# Substitutions in an antibody Fv against an SMI1/KNR4 family protein

The binder covers a surface of an SMI1/KNR4 family protein from Kineosporia where a short helix with hydrophobic side chains lies near glycine-rich turns and a run of acidic residues. It is an antibody Fv, made of heavy-chain and light-chain variable domains.

Target sequence: MSPTSSAEWQQFLTEFSARRPYAPEWGAQPPNQEWHGREPATEAELSAAEQRLGTDLPPDLRNFLACSNGWQNLDELYGLHSAAELRWVNDPQHDLLDVWSSFEEIIEVISGCLIVLDDGSGVYGLLRPNEQPKPNQQAYSWAAGDGEDPVPYPSFSAMVTALAEGAHQPAGSGRPSS

Starting design: VH: QVQLQESGPGLVAPSQSLSITCTVSGFSLTSKAINWVRQPPGKGLEWLGMITRRGKTAYNSALKSRLSISKDNSKSQVFLKMNSLHTDDTARYYCARLESYHFDYWGQGTTVTVSS VL: DIVLTQSPASLSASVGETVTITCRASGNIYKHLAWYQQKQGKSPQLLVYYASNLADGVPSRFSGSGSGTQYSLKINSLQPDDFGSYYCQHSNGRRTTFGGGTKLEIK

Backbone model:
């Protein structure tokens, strides 16, 4: 079951944290080792992101950020962006499209997406906040550094659930810290 | 233990075709992409092409018309075919495993000499 | 396609010296650059990935740096085992290119 409400996200992320070691990126040690997420985004931060991006955030992403404003524990959810870090794939300052410009099929998929996860090692989470060209393909996980195509999911929460369940996948599932 | 091993014909005549097999162990071809690289004697490394875990291919633009890469996941084998050989194709041929934009494991390479 | 220009093409140095090898990309490669060492008659071996991360087992006297189009590999306090050829490499996951190589020889 994919979380969508703030209560569902809170329960999901708490259970996820309980099954993993606390391993924050760089020396930062939050006081609560039982909660591996970040402080909740404020309504002002969420509204500022929506204004900057020129779009409403889908409710499941918005509610995730209201529970944890990004994710920086070194686990399967590492690299989920805060509200301030959300950007379009085609943002002029941070444009991934140049790297993949020779692959038209991939460009069609990733254009019009927000980057919602970047693990720094070539794995991206993508989200199309507007109308989708195909039903039930709103989000993608994309191991670009491994030469893969984007893998579609019906929603942000479905993608996050699948990433979190990667601890139960066969060896070679592409975990970023390996 | 991850291993890659190339096997090829050794000596091939000009105008003929080259076939090299990369046999992998310690991982599945359904989980990792494989790249082919060659090195002429005394020269640098030249990327030839690759095959993804799902079977999509990409090739060096200058060689694209002569190359074909395929695989058999059940046999843990990746195949390189190159047509219309010339003496300039004499090289050591490597297969390598792609990991996050770099090659973490290489085979030992196999030397192919193109000579009449 | 990205072109990598590696310099110098050859370099002579003594044990104990510090050397730097450079790699310039024809366009921004976003730190997707690796360095390999190849000894005579052997396969290339990974030294550095993502511009600056040392591969497992690589001595700390090796370091990589750079961003955008400019990258370098530095070897402090050269050891006899460090002599050989060095290559930079870029990949976007599907297409790969190598620099022309640097042959590091003992003086």
């Amino acid at each position: 079951m994919s979380p969508t409400s703030s209560a569902e996200w809170q329960q999901f992320l708490t259970e996820f944290s309980a099954r993993r070691p606390y391993a924050p990126e760089w020396g930062a040690q939050p006081p609560n080792q039982e909660w591996h997420g970040r402080e909740p985004a404020t309504e002002a931060e969420l509204s500022a992101a929506e204004q900057r991006l020129g779009t409403d955030l889908p409710p499941d992403l918005r509610n995730f950020l209201a529970c944890s404003n990004g994710w920086q524990n070194l686990d399967e959810l590492y690299g989920l962006h805060s509200a301030a870090e959300l950007r379009w794939v085609n943002d002029p300052q941070h444009d991934l499209l140049d790297v993949w410009s020779s692959f038209e099929e991939i460009i069609e998929v990733i254009s019009g997406c927000l980057i919602v996860l970047d693990d720094g090692s070539g794995v991206y989470g993508l989200l199309r906040p507007n109308e989708q060209p195909k039903p039930n393909q709103q989000a993608y996980s994309w191991a670009a550094g491994d030469g893969e195509d984007p893998v579609p999911y019906p929603s942000f929460s479905a993608m996050v659930t699948a990433l979190a369940e990667g601890a139960h996948q066969p060896a070679g599932s592409g975990r970023p810290s390996s | 233990q991850v291993q890659l091993q190339e096997s090829g014909p050794g000596l091939v005549a000009p105008s003929q075709s080259l076939s090299i097999t990369c046999t992998v162990s310690g991982f599945s071809l359904t989980s990792k992409a494989i790249n082919w690289v060659r090195q002429p004697p005394g020269k640098g490394l030249e990327w030839l092409g690759m095959i993804t875990r799902r079977g999509k291919t990409a090739y060096n633009s200058a060689l694209k018309s002569r190359l074909s890469i395929s695989k058999d996941n059940s046999k843990s084998q990746v195949f390189l075919k190159m047509n219309s050989l010339h003496t300039d194709d004499t090289a050591r041929y490597y297969c390598a495993r792609l990991e996050s934009y770099h090659f973490d494991y290489w085979g030992q390479g196999t030397t192919v000499t193109v000579s009449s | 396609d990205i072109v990598l220009t590696q310099s110098p093409a050859s370099l002579s140095a003594s044990v104990g010296e510090t050397v730097t090898i450079t790699c310039r990309a024809s366009g921004n490669i976003y730190k997707h650059l690796a360095w390999y060492q190849q000894k005579q008659g052997k396969s290339p071996q990974l030294l550095v990935y993502y511009a600056s991360n040392l591969a497992d087992g690589v001595p700390s006297r090796f370091s990589g740096s750079g961003s955008g189009t400019q990258y370098s590999l530095k070897i402090n306090s050269l050891q006899p085992d460090d002599f050989g050829s060095y290559y930079c490499q870029h990949s976007n996951g599907r297409r790969t290119t190598f620099g022309g190589g640097t042959k590091l020889e003992i003086k």

All structures and binding effects here are computational estimates that experiments would have to confirm. Numbering is sequential along each chain, and residues without a heavy-chain or light-chain label belong to the target. Each design is built on and compared with the reference, the best design so far. Its substitutions are carried forward only if it becomes the new reference.

## Design 1

Light-chain Y30L increases predicted affinity and becomes the reference. In CDR-L1, the original tyrosine hydrogen-bonds to the Asp95 backbone and rests against Val99. Leucine gives up that bond but contacts both Leu96 and Val99, suggesting that this face of the helix rewards hydrophobic packing more than a polar contact.

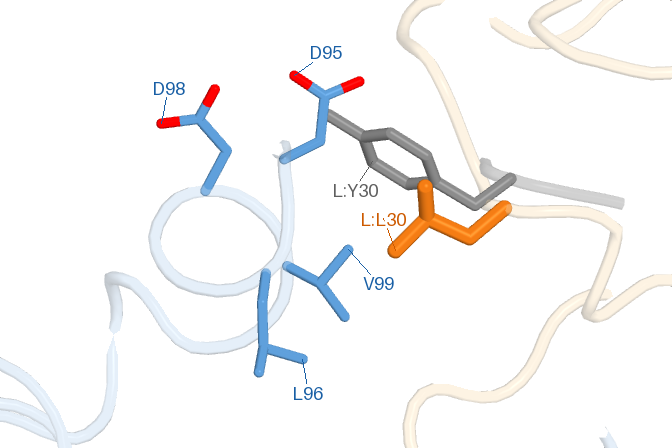
Light-chain Y30L near Asp95, Leu96, Asp98 and Val99, with the old side chain gray, the new one orange and target residues blue. Only one of the repeated predictions is pictured each time, with dashes for its possible hydrogen bonds; only those that persist from model to model count as bonds in the text.

## Design 2

With heavy-chain L98N + light-chain N92F, predicted affinity is much lower. In the reference, heavy-chain Leu98 in CDR-H3 lies against Asp146, and light-chain Asn92 in CDR-L3 hydrogen-bonds to the Val99 backbone. Phenylalanine's side chain cannot make that bond, but no reliable complex emerges, so the cause remains uncertain.

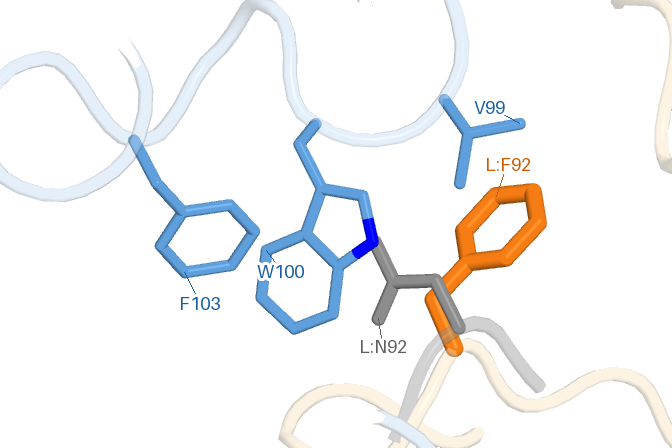
Light-chain N92F near Val99, Trp100 and Phe103.

## Design 3

Heavy-chain S100Y + light-chain L30I is predicted to bind far worse. Heavy-chain Ser100 in CDR-H3 hydrogen-bonds to the Ser121 backbone, while its own backbone bonds to Gly145 and Asp146. Tyrosine loses these bonds and merely lies against Ser121. The isoleucine keeps Val99 but trades Leu96 for Asp95, a poorer partner for a hydrocarbon. Either change could contribute.

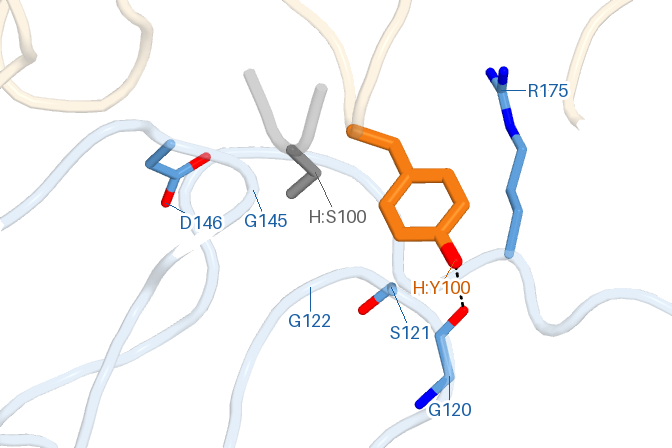
Heavy-chain S100Y near Ser121, Gly145 and Asp146.

## Design 4

Heavy-chain S100N decreases predicted affinity. Asparagine preserves the serine's bonds to Ser121, Gly145 and Asp146, and heavy-chain Tyr101 gains a bond to the Gly145 backbone. The contacts do not explain the decrease; the larger side chain may fit less comfortably.

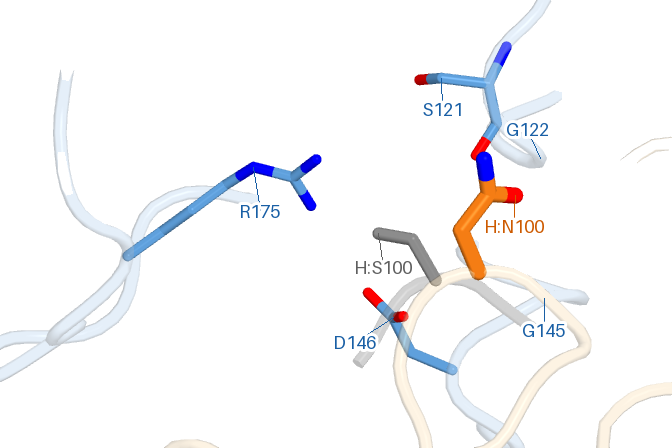
Heavy-chain S100N near Ser121, Gly122, Gly145 and Asp146.

## Design 5

Predicted affinity decreases sharply with heavy-chain Y101V + light-chain N92M. The reference's heavy-chain Tyr101 covers Ser121, Gly122, Ala144 and Gly145, where small residues let a flat ring approach the backbone. Valine probably covers less, and methionine lacks the amide for bonding to Val99. The complex cannot be modelled reliably, leaving both explanations tentative.

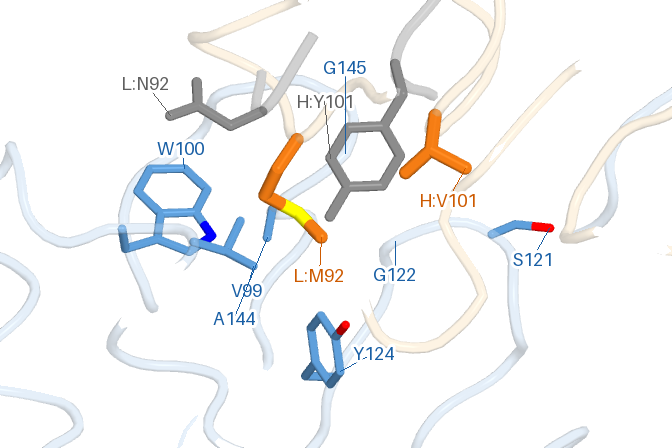
Heavy-chain Y101V + light-chain N92M near Val99, Trp100, Gly122, Ala144 and Gly145.

## Design 6

Heavy-chain T52A leaves predicted affinity about the same. This CDR-H2 threonine only grazes Gly147 and Glu148, and alanine makes similarly light contact. Nearby, heavy-chain Arg53 and Arg54 gain contacts with Glu148, and heavy-chain Lys56 pairs with Glu105, without net benefit. The threonine appears to contribute little.

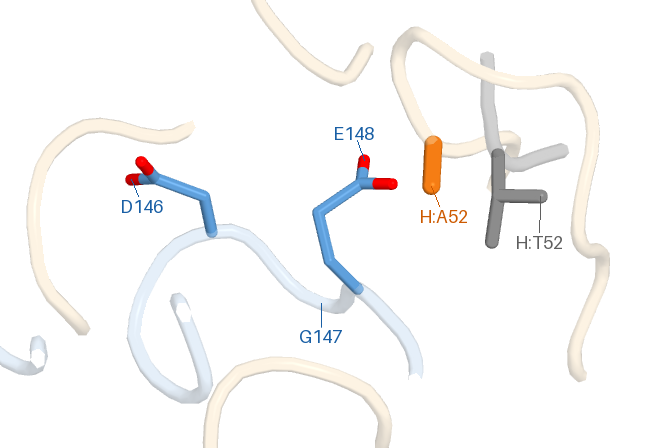
Heavy-chain T52A near Asp146, Gly147 and Glu148.

## Design 7

For heavy-chain S100D, predicted affinity is lower. Aspartate bonds to the backbone of Gly122 instead of Ser121, while the links to Gly145 and Asp146 survive. Negative charge near Asp146 may be unfavorable, but neutral asparagine also lowers predicted affinity, so size is a plausible shared cause.

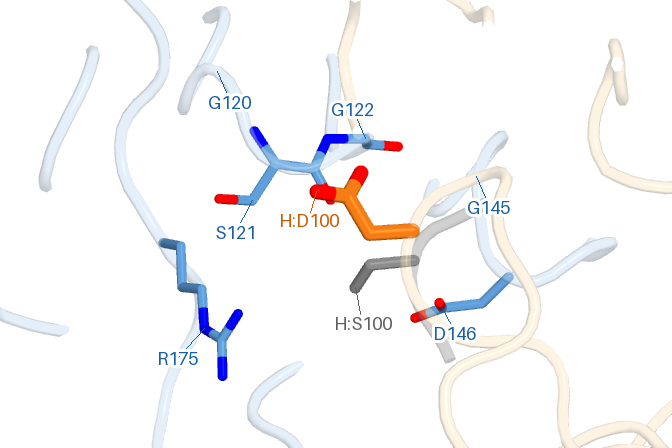
Heavy-chain S100D near Ser121, Gly122, Gly145 and Asp146.

## Design 8

Heavy-chain S100D + light-chain L30Y greatly decreases predicted affinity. The binder shifts, and the aspartate lacks the serine's backbone bonds to Gly145 and Asp146. The restored tyrosine leaves Leu96 and Val99 for Asp95 and Asp98, hydrogen-bonding to the latter. The decrease exceeds that of heavy-chain S100D alone, supporting leucine at light-chain position 30.

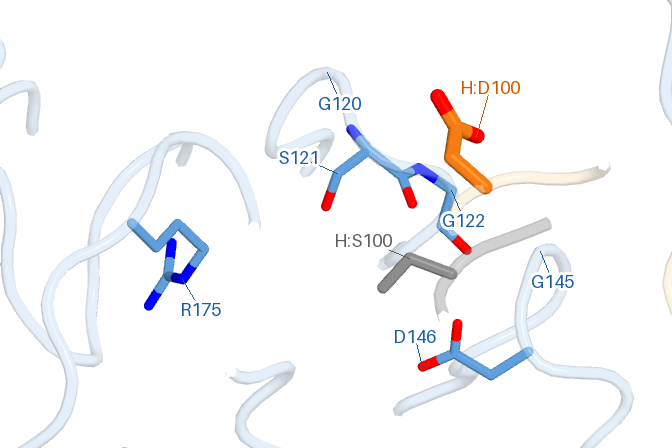
Heavy-chain S100D near Gly120, Ser121, Gly122, Gly145 and Asp146.

## Design 9

Heavy-chain S100Y + light-chain N92E is predicted to bind worse. Tyrosine lies against Val123, Gly145 and Asp146 without the serine's hydrogen bonds. Glutamate still touches Val99 but, unlike asparagine, cannot donate a hydrogen bond to its backbone. The added packing apparently fails to compensate, though the substitutions' effects cannot be separated.

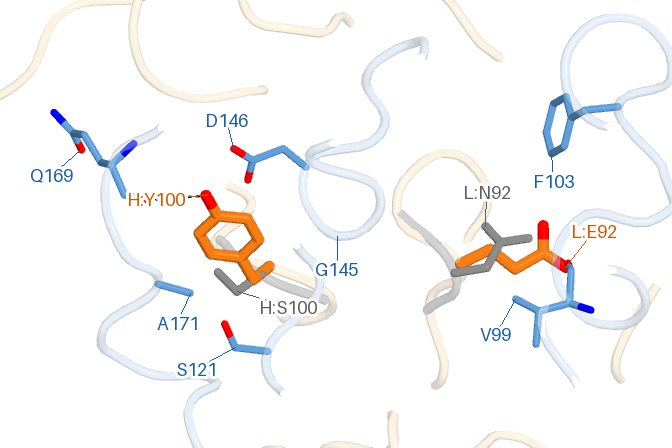
Heavy-chain S100Y + light-chain N92E near Val99, Ser121, Gly145 and Asp146.

## Design 10

With heavy-chain T52N + light-chain H32L, predicted affinity is higher, and this design becomes the reference. Asparagine bonds to the Gly147 backbone, which threonine only brushed. In CDR-L1, histidine scarcely reached Tyr124, whereas leucine settles against Val99, a suitable hydrophobic partner. The binder also shifts, and light-chain Asn92 stops packing against Val99. Either new contact could underlie the gain.

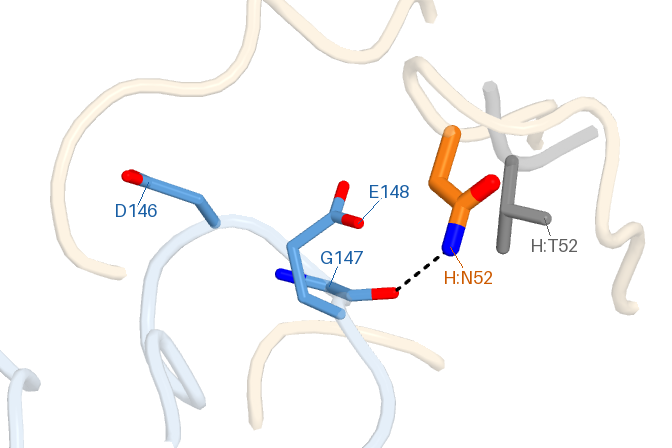
Heavy-chain T52N near Asp146, Gly147 and Glu148.

## Design 11

Heavy-chain N52Q + light-chain L32P is predicted to bind much worse. Glutamine keeps the Gly147 bond and adds one to Asp149, but proline loses the leucine's contact with Val99. Light-chain Asn92 and Arg94 also lose their bonds to the Val99 and Gly147 backbones. Proline may distort the light-chain surface, although its effect is not isolated.

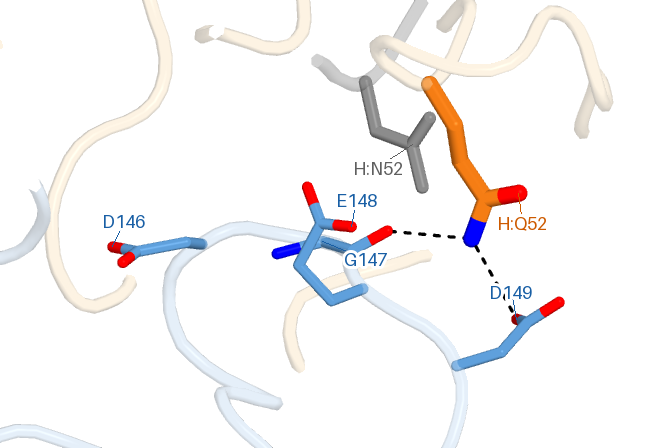
Heavy-chain N52Q near Gly147, Glu148 and Asp149.

## Design 12

Predicted affinity is far lower for heavy-chain N52F + light-chain R94N. The reference's light-chain Arg94 in CDR-L3 lies against Trp100 and Phe103, bonds to the Gly147 backbone and forms a salt bridge with Asp149. Asparagine may be too short for this span, and phenylalanine cannot replace heavy-chain Asn52 as a hydrogen-bond donor. No dependable model is available to check either idea.

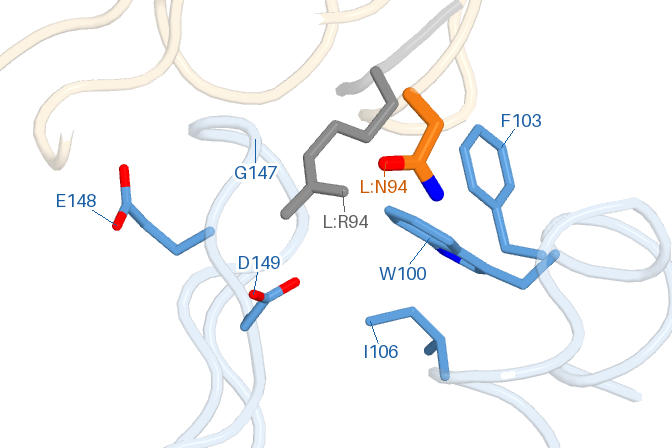
Light-chain R94N, overlaid on the reference pose, near Trp100, Phe103, Gly147 and Asp149.

## Design 13

Heavy-chain S28T leaves predicted affinity essentially unchanged. This CDR-H1 serine just reaches Ser173, and threonine makes no lasting contact, as fits a peripheral position. Heavy-chain Ser100 loses its backbone bond to Asp146, suggesting that this bond is dispensable.

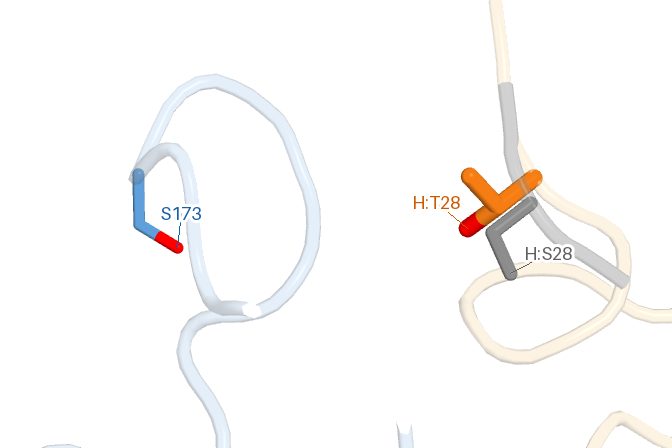
Heavy-chain S28T near Ser173.

## Design 14

Heavy-chain R54V + K56V causes a large decrease in predicted affinity. The original CDR-H2 residues form salt bridges with Glu148 and Asp149, respectively. The valines form neither, and the binder moves: heavy-chain Val54 meets Tyr78, while heavy-chain Val56 skims Ser173, Gly174 and Arg175. Together, the positive charges probably help position the binder over the acidic loop.

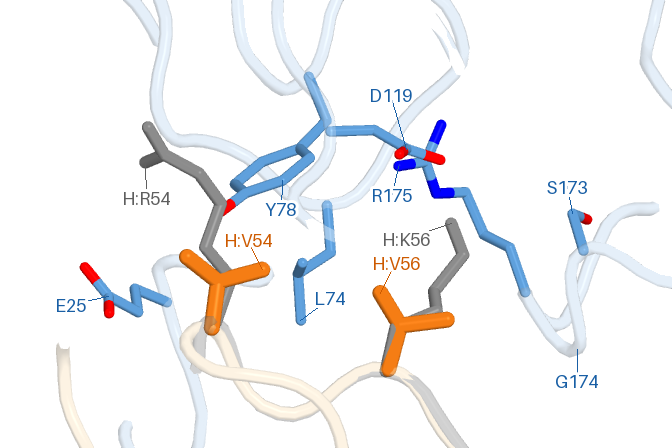
Heavy-chain R54V + K56V near Tyr78, Ser173, Gly174 and Arg175, with the old binder overlaid on the new pose.

## Design 15

Light-chain G93L + R94T is predicted to bind far worse. In the reference, light-chain Gly93 sits lightly against the stretch from Ala144 to Gly147, where leucine may not fit. Threonine probably cannot reach from the aromatic residues to Asp149 as arginine does. Both inferences are uncertain because the complex is not reliably placed.

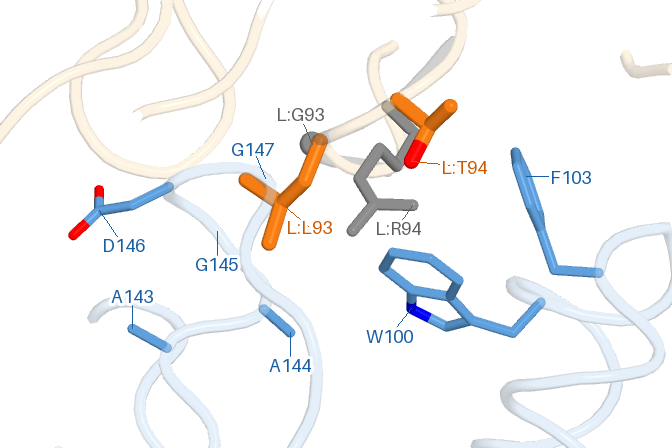
Light-chain G93L + R94T, overlaid on the reference pose, near Trp100, Phe103, Gly145 and Gly147.

## Design 16

With heavy-chain A33G + N52T, predicted affinity stays about level. Glycine removes a faint CDR-H1 contact with Asp146. Threonine exchanges the asparagine's Gly147 bond for one to Glu148, and light-chain Gly93 gains a backbone bond to Gly147. Heavy-chain Arg53 and Arg54 lose their Glu148 salt bridges, though the latter gains other contacts there. These changes may offset one another, suggesting that heavy-chain Asn52 is not essential.

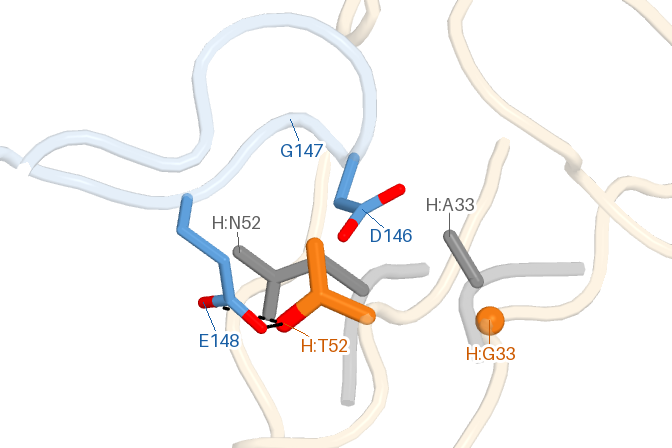
Heavy-chain A33G + N52T near Asp146, Gly147 and Glu148.

## Design 17

Light-chain R94Q + R95L increases predicted affinity and becomes the reference. Glutamine keeps the arginine's contacts with Trp100, Phe103 and Gly147, adds a bond to the Glu148 backbone and replaces the Asp149 salt bridge with a hydrogen bond. Leucine contacts Phe103, as the arginine it replaces did, and may suit that ring better. Heavy-chain Met50 and Lys56 also gain packing against Gly147 and Asp149. Neither substitution can be credited alone.

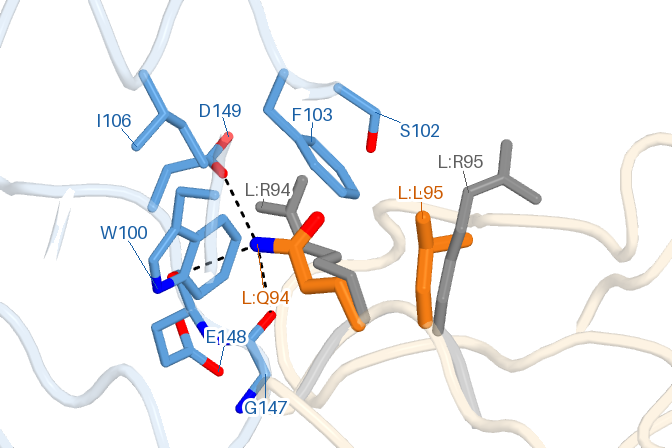
Light-chain R94Q + R95L near Trp100, Phe103, Gly147, Glu148 and Asp149.

## The resulting binder

Design 17 is the best overall, combining heavy-chain T52N with light-chain Y30L + H32L + R94Q + R95L. Its interface is modelled with confidence, and its predicted affinity is much higher than the starting design's.

Final design: VH: QVQLQESGPGLVAPSQSLSITCTVSGFSLTSKAINWVRQPPGKGLEWLGMINRRGKTAYNSALKSRLSISKDNSKSQVFLKMNSLHTDDTARYYCARLESYHFDYWGQGTTVTVSS VL: DIVLTQSPASLSASVGETVTITCRASGNILKLLAWYQQKQGKSPQLLVYYASNLADGVPSRFSGSGSGTQYSLKINSLQPDDFGSYYCQHSNGQLTTFGGGTKLEIK

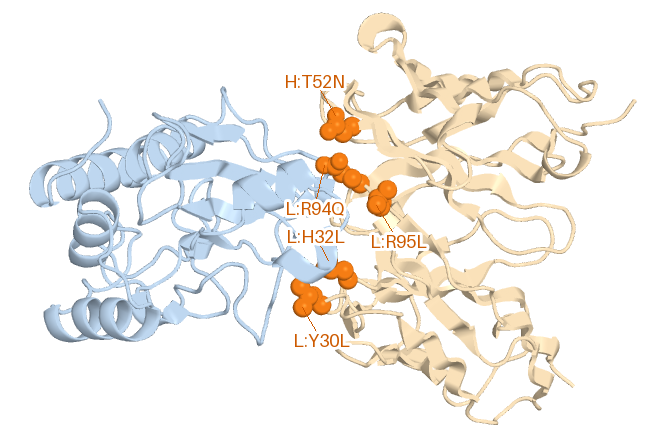
The final complex, with the target pale blue, the binder pale orange and side chains that differ from the start as orange spheres.

## What this target favors

The predictions favor hydrophobic side chains over Leu96, Val99 and Phe103, supplied by leucines at light-chain positions 30, 32 and 95. Only the first is supported by a single substitution. Light-chain position 94 appears to need a long polar side chain, glutamine or arginine, that spans the aromatic residues and the acidic loop.

Where the target exposes backbone, the predictions favor keeping heavy-chain Ser100 and Tyr101 against the turns around Ser121 and Gly145, and light-chain Asn92 beside Val99. Positive charge in CDR-H2, including heavy-chain Arg54 and Lys56, complements Glu148 and Asp149. Heavy-chain position 52 tolerates alanine, threonine or asparagine in the settings tried.

The predictions argue against enlarging heavy-chain Ser100 or removing the charges at heavy-chain positions 54 and 56 together. On evidence from paired substitutions, they also discourage proline at light-chain position 32, bulk at light-chain position 93 and short side chains at light-chain position 94.